User: The target is a DNA-packaging protein from Eubacteriales: MLEKIKLSMRITHNKLDYDISANIDACLCDLTRVGVVTAEKENDPLIIKSAELYCKWQYNYDGGAERYERAYVALRDSLSLCGDYNAK
The starting antibody Fv is: VH: QVQLVQSGAEVKKPGSSVKVSCKASGGTLNIYKIGWVRQAPGQGLEWVGSVFPLRGSTNYARKFQGRVTITADKSSNIAYMELTSLRFEDTAVYYCARQEYHKPGPGQGVRDQGLGVWGQGTTVTVSS VL: QSALTQPPSASGSPGQSVTISCTGTYNDGGDLDYVSWYQQHAGKVPKLMIFEVSKRPSGVPDRFSGSKSGNTASLTVSGLQAEDEADYYCSSIDLKDKAVVFGGGTKLTVL

Folding the sequences together gives this model.
Amino acid sequence: MLEKIKLSMRITHNKLDYDISANIDACLCDLTRVGVVTAEKENDPLIIKSAELYCKWQYNYDGGAERYERAYVALRDSLSLCGDYNAK
Amino acid sequence: QVQLVQSGAEVKKPGSSVKVSCKASGGTLNIYKIGWVRQAPGQGLEWVGSVFPLRGSTNYARKFQGRVTITADKSSNIAYMELTSLRFEDTAVYYCARQEYHKPGPGQGVRDQGLGVWGQGTTVTVSS
Amino acid sequence: QSALTQPPSASGSPGQSVTISCTGTYNDGGDLDYVSWYQQHAGKVPKLMIFEVSKRPSGVPDRFSGSKSGNTASLTVSGLQAEDEADYYCSSIDLKDKAVVFGGGTKLTVL
Repeated sequence: MLEKIKLSMRITHNKLDYDISANIDACLCDLTRVGVVTAEKENDPLIIKSAELYCKWQYNYDGGAERYERAYVALRDSLSLCGDYNAK
Repeated sequence: QVQLVQSGAEVKKPGSSVKVSCKASGGTLNIYKIGWVRQAPGQGLEWVGSVFPLRGSTNYARKFQGRVTITADKSSNIAYMELTSLRFEDTAVYYCARQEYHKPGPGQGVRDQGLGVWGQGTTVTVSS
Repeated sequence: QSALTQPPSASGSPGQSVTISCTGTYNDGGDLDYVSWYQQHAGKVPKLMIFEVSKRPSGVPDRFSGSKSGNTASLTVSGLQAEDEADYYCSSIDLKDKAVVFGGGTKLTVL
């Protein structure tokens, strides 16, 4: 997951790996908080997309933080209502 | 308030193993990175490794790779550190600690705040 | 491998300021954005005093301050008090190994 997020943000060095990993962890915590099942789904395209949007939001990627926040929240809330991704 | 309570002191022989427990009360461990730090008598602090229970991911200090296993049981709110092939130099107090996080400002993401909550320590003595 | 070097001891009189240094031996140590400082009284558990170079957790008095310049981070204790007598450890992150690194510790004596 880390390498895919770095690629989407055009990061080719390792200086941010610790920080990006913390934000991936924070994303997975937020998904879990709203009832999205993340266990054994770290390779799932929509879980990866959620982490990508979360990180782009948090780091204000290309000045687009507000757009990425809206996209993240919409995807998160959609997944929380989807039977393939929720606990109930 | 979160408190970390560790298992009691242990006396072990060289070549044996020890498993120290760290239980949280008043809060969860599951969404926090849990670190293990040791301190030999009269010596400084030495980081052993960490686990993030939600993902099951671990990081170990290079010195301990191959001898340490750090785990967490999310249902019981307990983290564990197991150290194998014990030597006399492994005699130390072993602390668990919860890593804190903060958000420093817009565009900077979530960042590490260091080890903010510490267990009382577990004395491990390796003697023949 | 990253290493953090601290002086083994420091001292000051009550009311004075004392500065403790923490110097990295690699560029990762020189990029001290992750520097934290811990206070440990004899027989007690460590306490986080400073994180992210200069930030204080809630409840830590502002007479404890942190800074960095180049490959050296510094903890300054101003208005030195008897209860400040303790061991002080810096820590940072080895970004290559994603591991925490502690300095060797500094024993602060209040004269």
How does it sit?

Expert: Every structure and change in binding here is computed rather than measured. Numbering runs sequentially along each chain.

The antibody lies across a mostly helical surface. Heavy-chain Ile31, Phe52 and Leu54 cover a patch around target Cys29, while heavy-chain Arg55 forms salt bridges with target Asp25 and Glu42. The long CDR-H3 loop reaches target Tyr18, Asp19, Asn23 and Gln58, and the light chain also closes around Tyr18 and Asp19. This design is the first template, the running best against which each candidate is compared.

User: How does heavy-chain Gln108→Lys, with light-chain Asp31→Ser and Tyr34→Val, affect complex formation?

Expert: Complex formation is predicted to be disfavoured. Light-chain Tyr34 rests against target Tyr18 and hydrogen-bonds to Asp19, and the short valine does neither. Lys108 gains a backbone hydrogen bond to target Gln58, but the pose shifts and heavy-chain Lys103 loses its own. Position 31 makes no lasting contact either way. Losing the tyrosine may contribute, though it is not isolated.

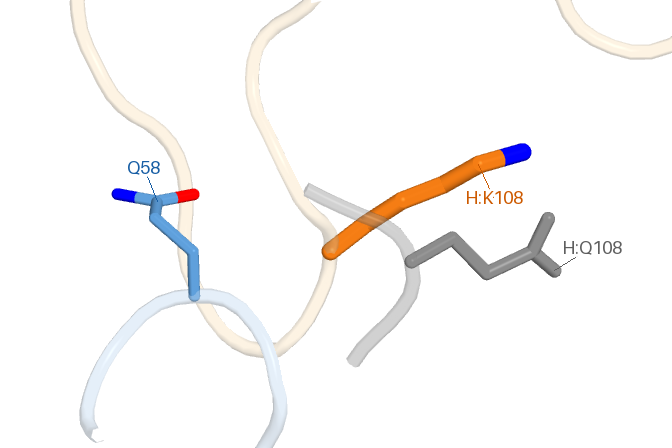
Heavy-chain Gln108→Lys beside target Gln58, with the old side chain gray, the new one orange and the target blue. Here and below, any dashes link polar atoms that lie close in one sampled model; the text follows the consensus of the predictions, so the two can differ.

User: Characterise the binding outcome of heavy-chain Phe52→Leu and Arg111→Val.

Expert: Severely impaired binding is predicted. The substitutions remove a ring lying on target Asp25 and Cys29 and a salt bridge to Asp19. No reliable pose emerges, so either loss could be responsible.

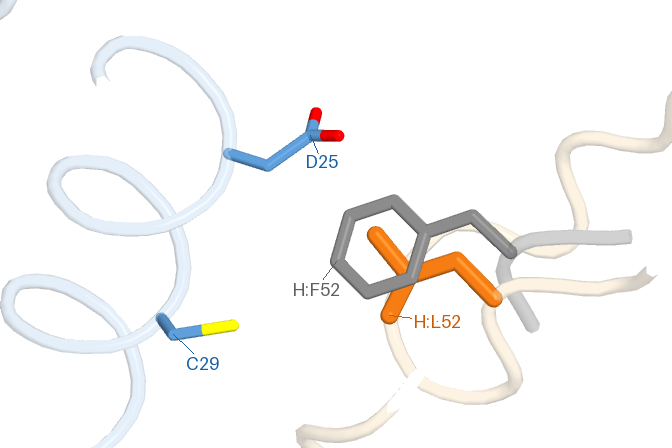
Heavy-chain Phe52→Leu with target Asp25 and Cys29.

User: What do heavy-chain Phe52→Tyr, Gly107→Ser and Gly109→Ala do to affinity?

Expert: They lower predicted affinity sharply, and the model cannot place the antibody with confidence. Tyrosine adds a hydroxyl that the Cys29 patch may not accommodate. Replacing the glycines could also restrict CDR-H3, where Gly109 hydrogen-bonds to the backbone of target Gln58.

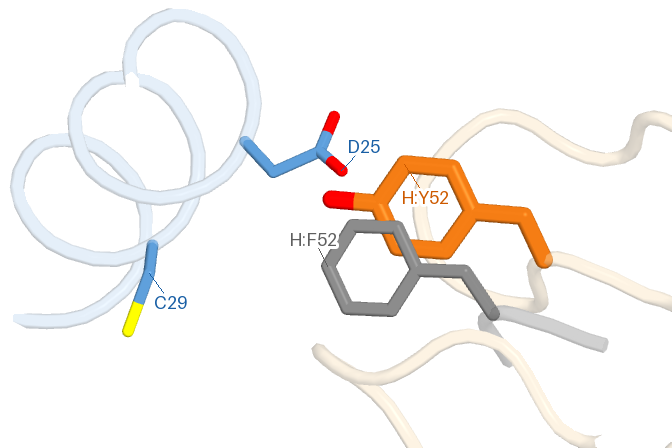
Heavy-chain Phe52→Tyr with target Asp25 and Cys29.

User: Is the interaction likely to be reinforced by heavy-chain Val110→Ile and light-chain Lys98→Phe?

Expert: Yes, likely greatly reinforced. Ile110 keeps valine's packing and backbone hydrogen bond at target Asn23. Lys98 only grazes the target, whereas Phe98 settles against Asp17 and Tyr18. Burying more of that tyrosine is a plausible benefit, although the substitutions are not separated. Both enter the template.

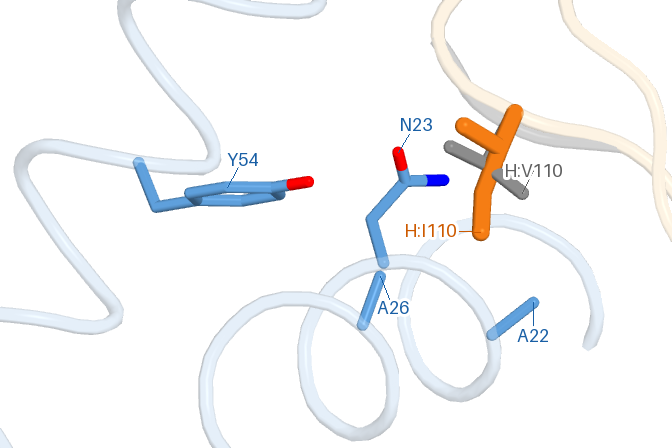
Heavy-chain Val110→Ile among target Ala22, Asn23, Ala26 and Tyr54.

User: Would heavy-chain Phe52→Ile, Arg55→Ala and Ile110→Pro tighten or loosen the grip?

Expert: Loosen it greatly, by prediction, leaving no dependable pose. The ring over target Cys29 goes, alanine cannot pair with Asp25 and Glu42, and proline lacks the backbone NH that may bond to Asn23. Any of these could matter.

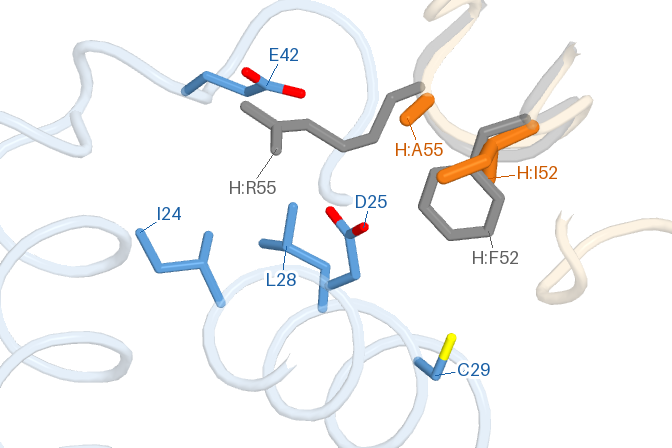
Heavy-chain Arg55→Ala and Phe52→Ile, laid onto the template's pose, with target Ile24, Asp25, Leu28, Cys29 and Glu42.

User: Tell me whether heavy-chain Ile31→Phe affects binding.

Expert: It seems to: predicted binding improves. Isoleucine in this CDR-H1 position meets target Cys29, while phenylalanine also reaches Thr32, a helical turn further on. The broader nonpolar surface probably covers the patch more fully. Phe31 joins the template.

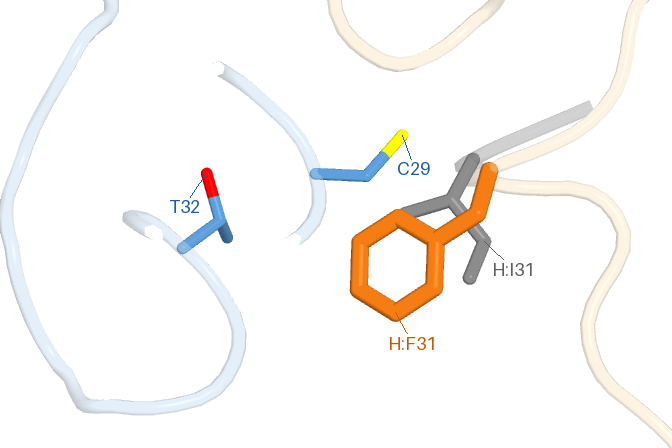
Heavy-chain Ile31→Phe with target Cys29 and Thr32.

User: Predict complex formation with heavy-chain Phe31→Leu and Ile110→Thr, plus light-chain Leu95→Pro.

Expert: It is predicted to be strongly disfavoured. Leu31 still covers target Cys29 and Thr32. In this template, though, Ile110 lies against Ala22, Asn23 and Ala26, and the smaller, polar threonine keeps only Ala26, losing the backbone hydrogen bond too. Pro95 gives up a faint touch on target Tyr18, and the pose moves. Position 110 is a suspect, but unproven.

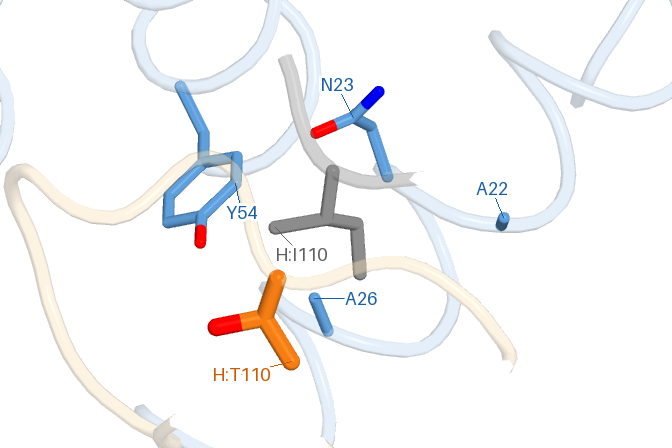
Heavy-chain Ile110→Thr among target Ala22, Asn23, Ala26 and Tyr54.

User: Characterise binding with heavy-chain Gln99→Met and light-chain Tyr34→Arg.

Expert: Essentially unchanged binding is predicted. Arg34 trades tyrosine's packing and hydrogen bond for a salt bridge to target Asp19. Met99, like glutamine, only brushes Tyr18. Heavy-chain Lys33 gains a hydrogen bond to Tyr18, while Ile110 loses its packing, so gains and losses may cancel. The template stays.

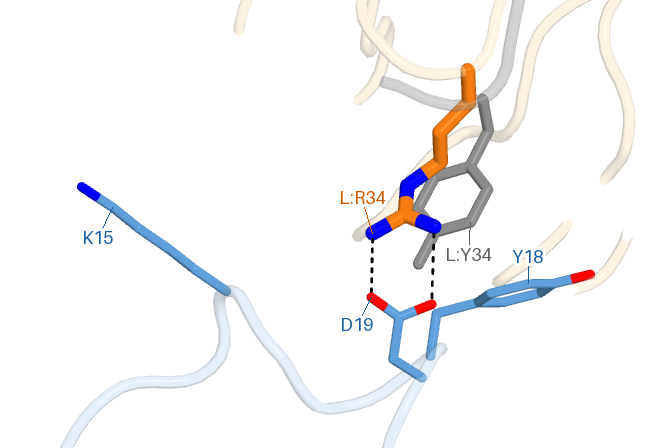
Light-chain Tyr34→Arg near target Lys15, Tyr18 and Asp19.

User: What does light-chain Tyr34→Arg alone do to affinity?

Expert: Nothing meaningful; predicted affinity holds steady. The salt bridge to target Asp19 forms again, and heavy-chain Ile110 again loses its packing. Charge pairing seems an even exchange for the tyrosine.

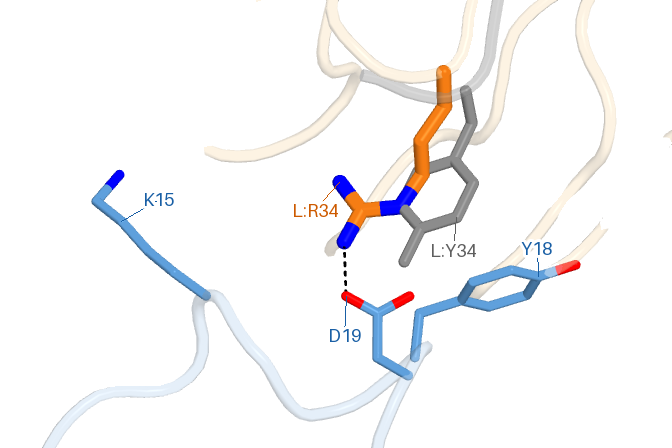
Light-chain Tyr34→Arg with target Lys15, Tyr18 and Asp19.

User: Is heavy-chain Pro104→Leu with light-chain Tyr34→Arg likely to reinforce the interaction?

Expert: No, it is likely undermined. Arg34 behaves as before, and neither residue at position 104 holds a contact with the target. Since the arginine alone is neutral, suspicion falls on replacing this CDR-H3 proline.

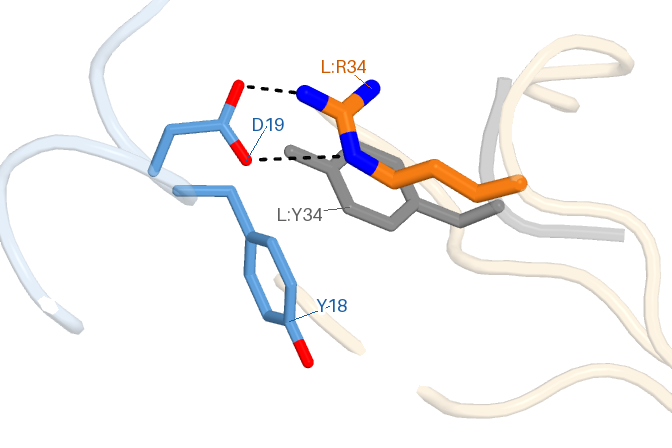
Light-chain Tyr34→Arg beside target Tyr18 and Asp19.

User: Would heavy-chain Pro104→Leu by itself tighten or loosen the grip?

Expert: It is expected to loosen it greatly. Leucine still makes no stable contact, but neighbouring Lys103 loses its hydrogen bond to target Gln58. That small change hardly explains the size of the drop. Proline restricts the backbone, so it may hold the loop in a shape suited to binding.

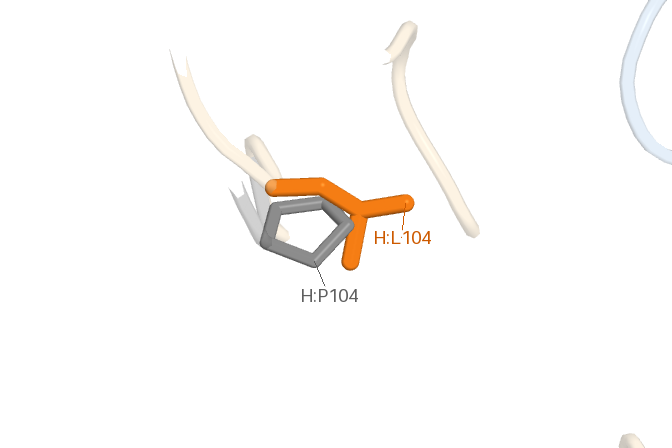
Heavy-chain Pro104→Leu, with no target residue close enough to be drawn.

User: Tell me whether heavy-chain Lys103→Tyr and Asp112→Leu affect binding.

Expert: They don't appear to, in the prediction. Hydrogen bonds from Lys103 to target Gln58 and from Asp112 to Tyr18 disappear. However, Leu112 lies against Tyr18 and Ala22, and heavy-chain Gly107 picks up a backbone bond to Gln58, which may compensate. Neither substitution is kept.

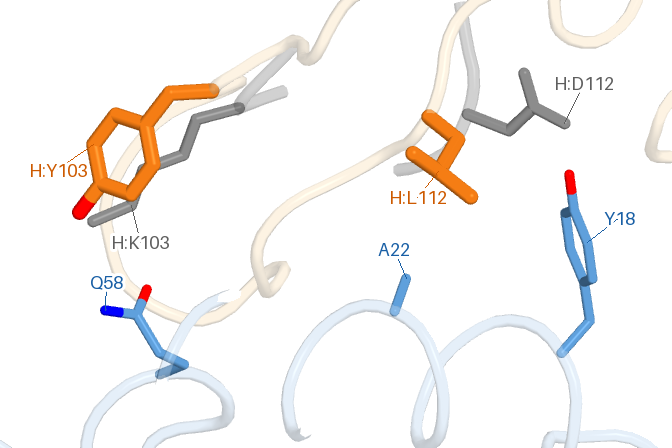
Heavy-chain Asp112→Leu and Lys103→Tyr with target Tyr18, Ala22 and Gln58.

User: How does complex formation fare with heavy-chain Leu54→Ile and Arg111→Tyr, plus light-chain Tyr34→Asn?

Expert: It is predicted to be strongly disfavoured. Ile54 keeps target Leu28 and Thr32 but loses Cys29. Tyr111 touches Asp19 without a salt bridge, Asn34 no longer hydrogen-bonds to it, and light-chain Glu52 now sits close by. An acid stripped of these partners and facing a like charge is plausibly costly, though the blame cannot be divided.

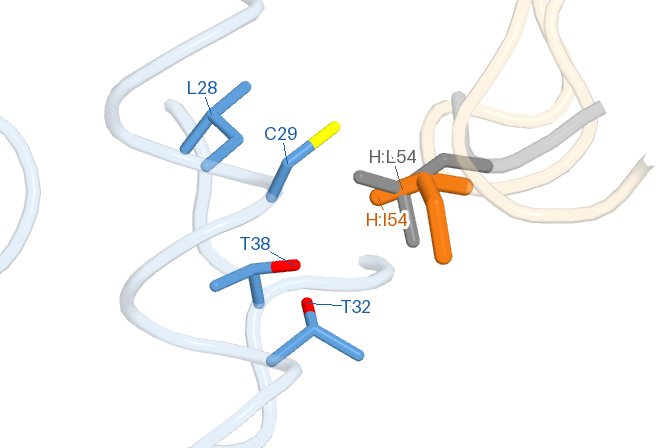
Heavy-chain Leu54→Ile near target Leu28, Cys29, Thr32 and Thr38.

User: Characterise the outcome of heavy-chain Gln99→Met and Tyr101→Arg with light-chain Tyr34→Arg.

Expert: Improved binding is predicted. Arg34 pairs with target Asp19, Met99 makes no firm contact, and heavy-chain Lys33 hydrogen-bonds to Tyr18. Met99 and Arg34 together were neutral, which points to Arg101 in this setting. It only skims target Ala22, Asp25 and Cys29, where tyrosine skimmed Ala22, so contacts explain little. Its positive charge may suit the acidic surface. All three enter the template.

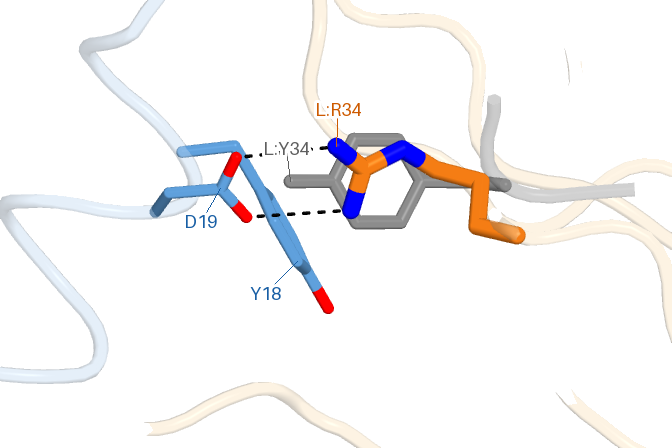
Light-chain Tyr34→Arg with target Tyr18 and Asp19.

User: What does heavy-chain Leu54→Phe do to affinity?

Expert: It lowers predicted affinity sharply. The ring still meets target Leu28, Cys29 and Thr32, but heavy-chain Phe31 loses Thr32 and Phe52 loses Cys29. The extra bulk probably crowds its neighbours off their shared patch.

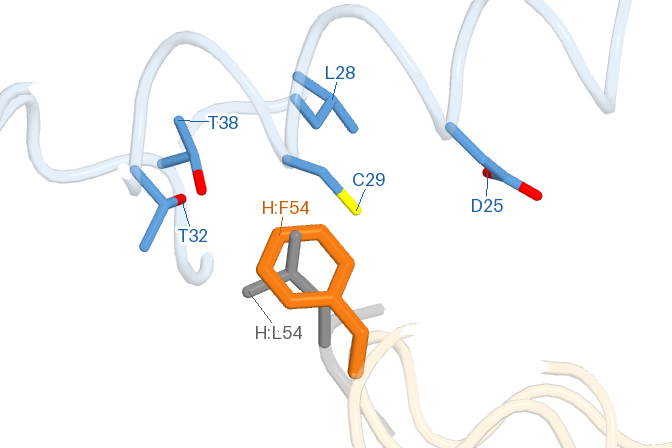
Heavy-chain Leu54→Phe among target Asp25, Leu28, Cys29, Thr32 and Thr38.

User: Is the interaction likely to be reinforced by heavy-chain Lys33→Gly?

Expert: No, likely badly undermined. The hydrogen bond to target Tyr18 vanishes and nearby heavy-chain rings rearrange: Phe52 leaves Asp25 and Cys29 for Tyr18, and Phe31 swaps Thr32 for Asp25 and Ala26. Lysine may both bind the target and keep those rings in position.

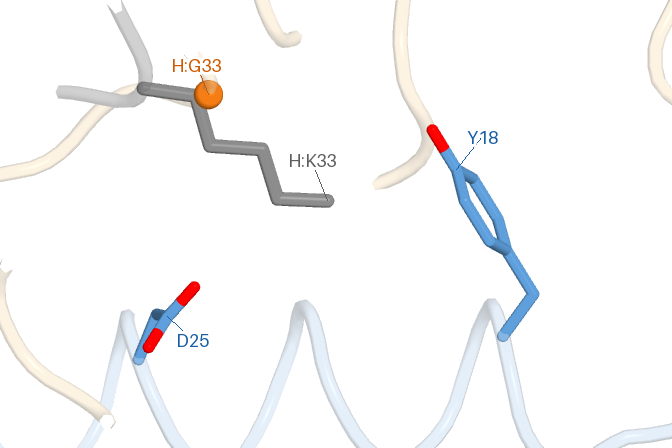
Heavy-chain Lys33→Gly near target Tyr18 and Asp25.

User: Which design comes out best overall?

Expert: The one carrying heavy-chain Ile31→Phe, Gln99→Met, Tyr101→Arg and Val110→Ile, with light-chain Tyr34→Arg and Lys98→Phe. It is predicted to bind far better than the start, with a confidently modelled interface.
Its sequence is: VH: QVQLVQSGAEVKKPGSSVKVSCKASGGTLNFYKIGWVRQAPGQGLEWVGSVFPLRGSTNYARKFQGRVTITADKSSNIAYMELTSLRFEDTAVYYCARMERHKPGPGQGIRDQGLGVWGQGTTVTVSS VL: QSALTQPPSASGSPGQSVTISCTGTYNDGGDLDRVSWYQQHAGKVPKLMIFEVSKRPSGVPDRFSGSKSGNTASLTVSGLQAEDEADYYCSSIDLKDFAVVFGGGTKLTVL

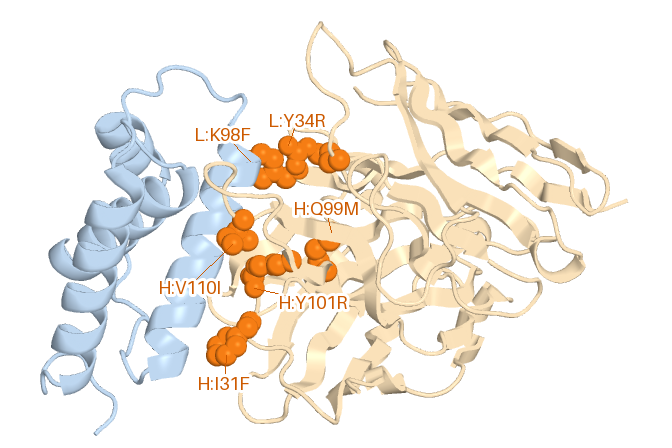
The final complex, with the target pale blue, the binder pale orange and side chains that differ from the start as orange spheres.

User: What does this target want from a binder?

Expert: The predictions favour closely fitted nonpolar cover over target Leu28, Cys29 and Thr32, supplied by heavy-chain Phe31, Phe52 and Leu54. They also favour enclosing target Tyr18, with light-chain Ile93, Leu95 and Phe98 packing against it and heavy-chain Lys33 and Asp112 offering hydrogen bonds.

The target's acids suit positive or hydrogen-bonding partners: heavy-chain Arg55 for Asp25 and Glu42, and light-chain arginine or tyrosine at 34 for Asp19. CDR-H3 does best with nonpolar Ile110 against target Asn23 and Ala26, Gly109 bonding to Gln58, Arg101 near the acidic surface, and Pro104 retained.

The clearest things to avoid are phenylalanine at heavy-chain 54, glycine at 33 and leucine at 104. Replacing heavy-chain Phe52 or leaving target Asp19 short of polar partners also looks risky, though that evidence comes only from combined substitutions.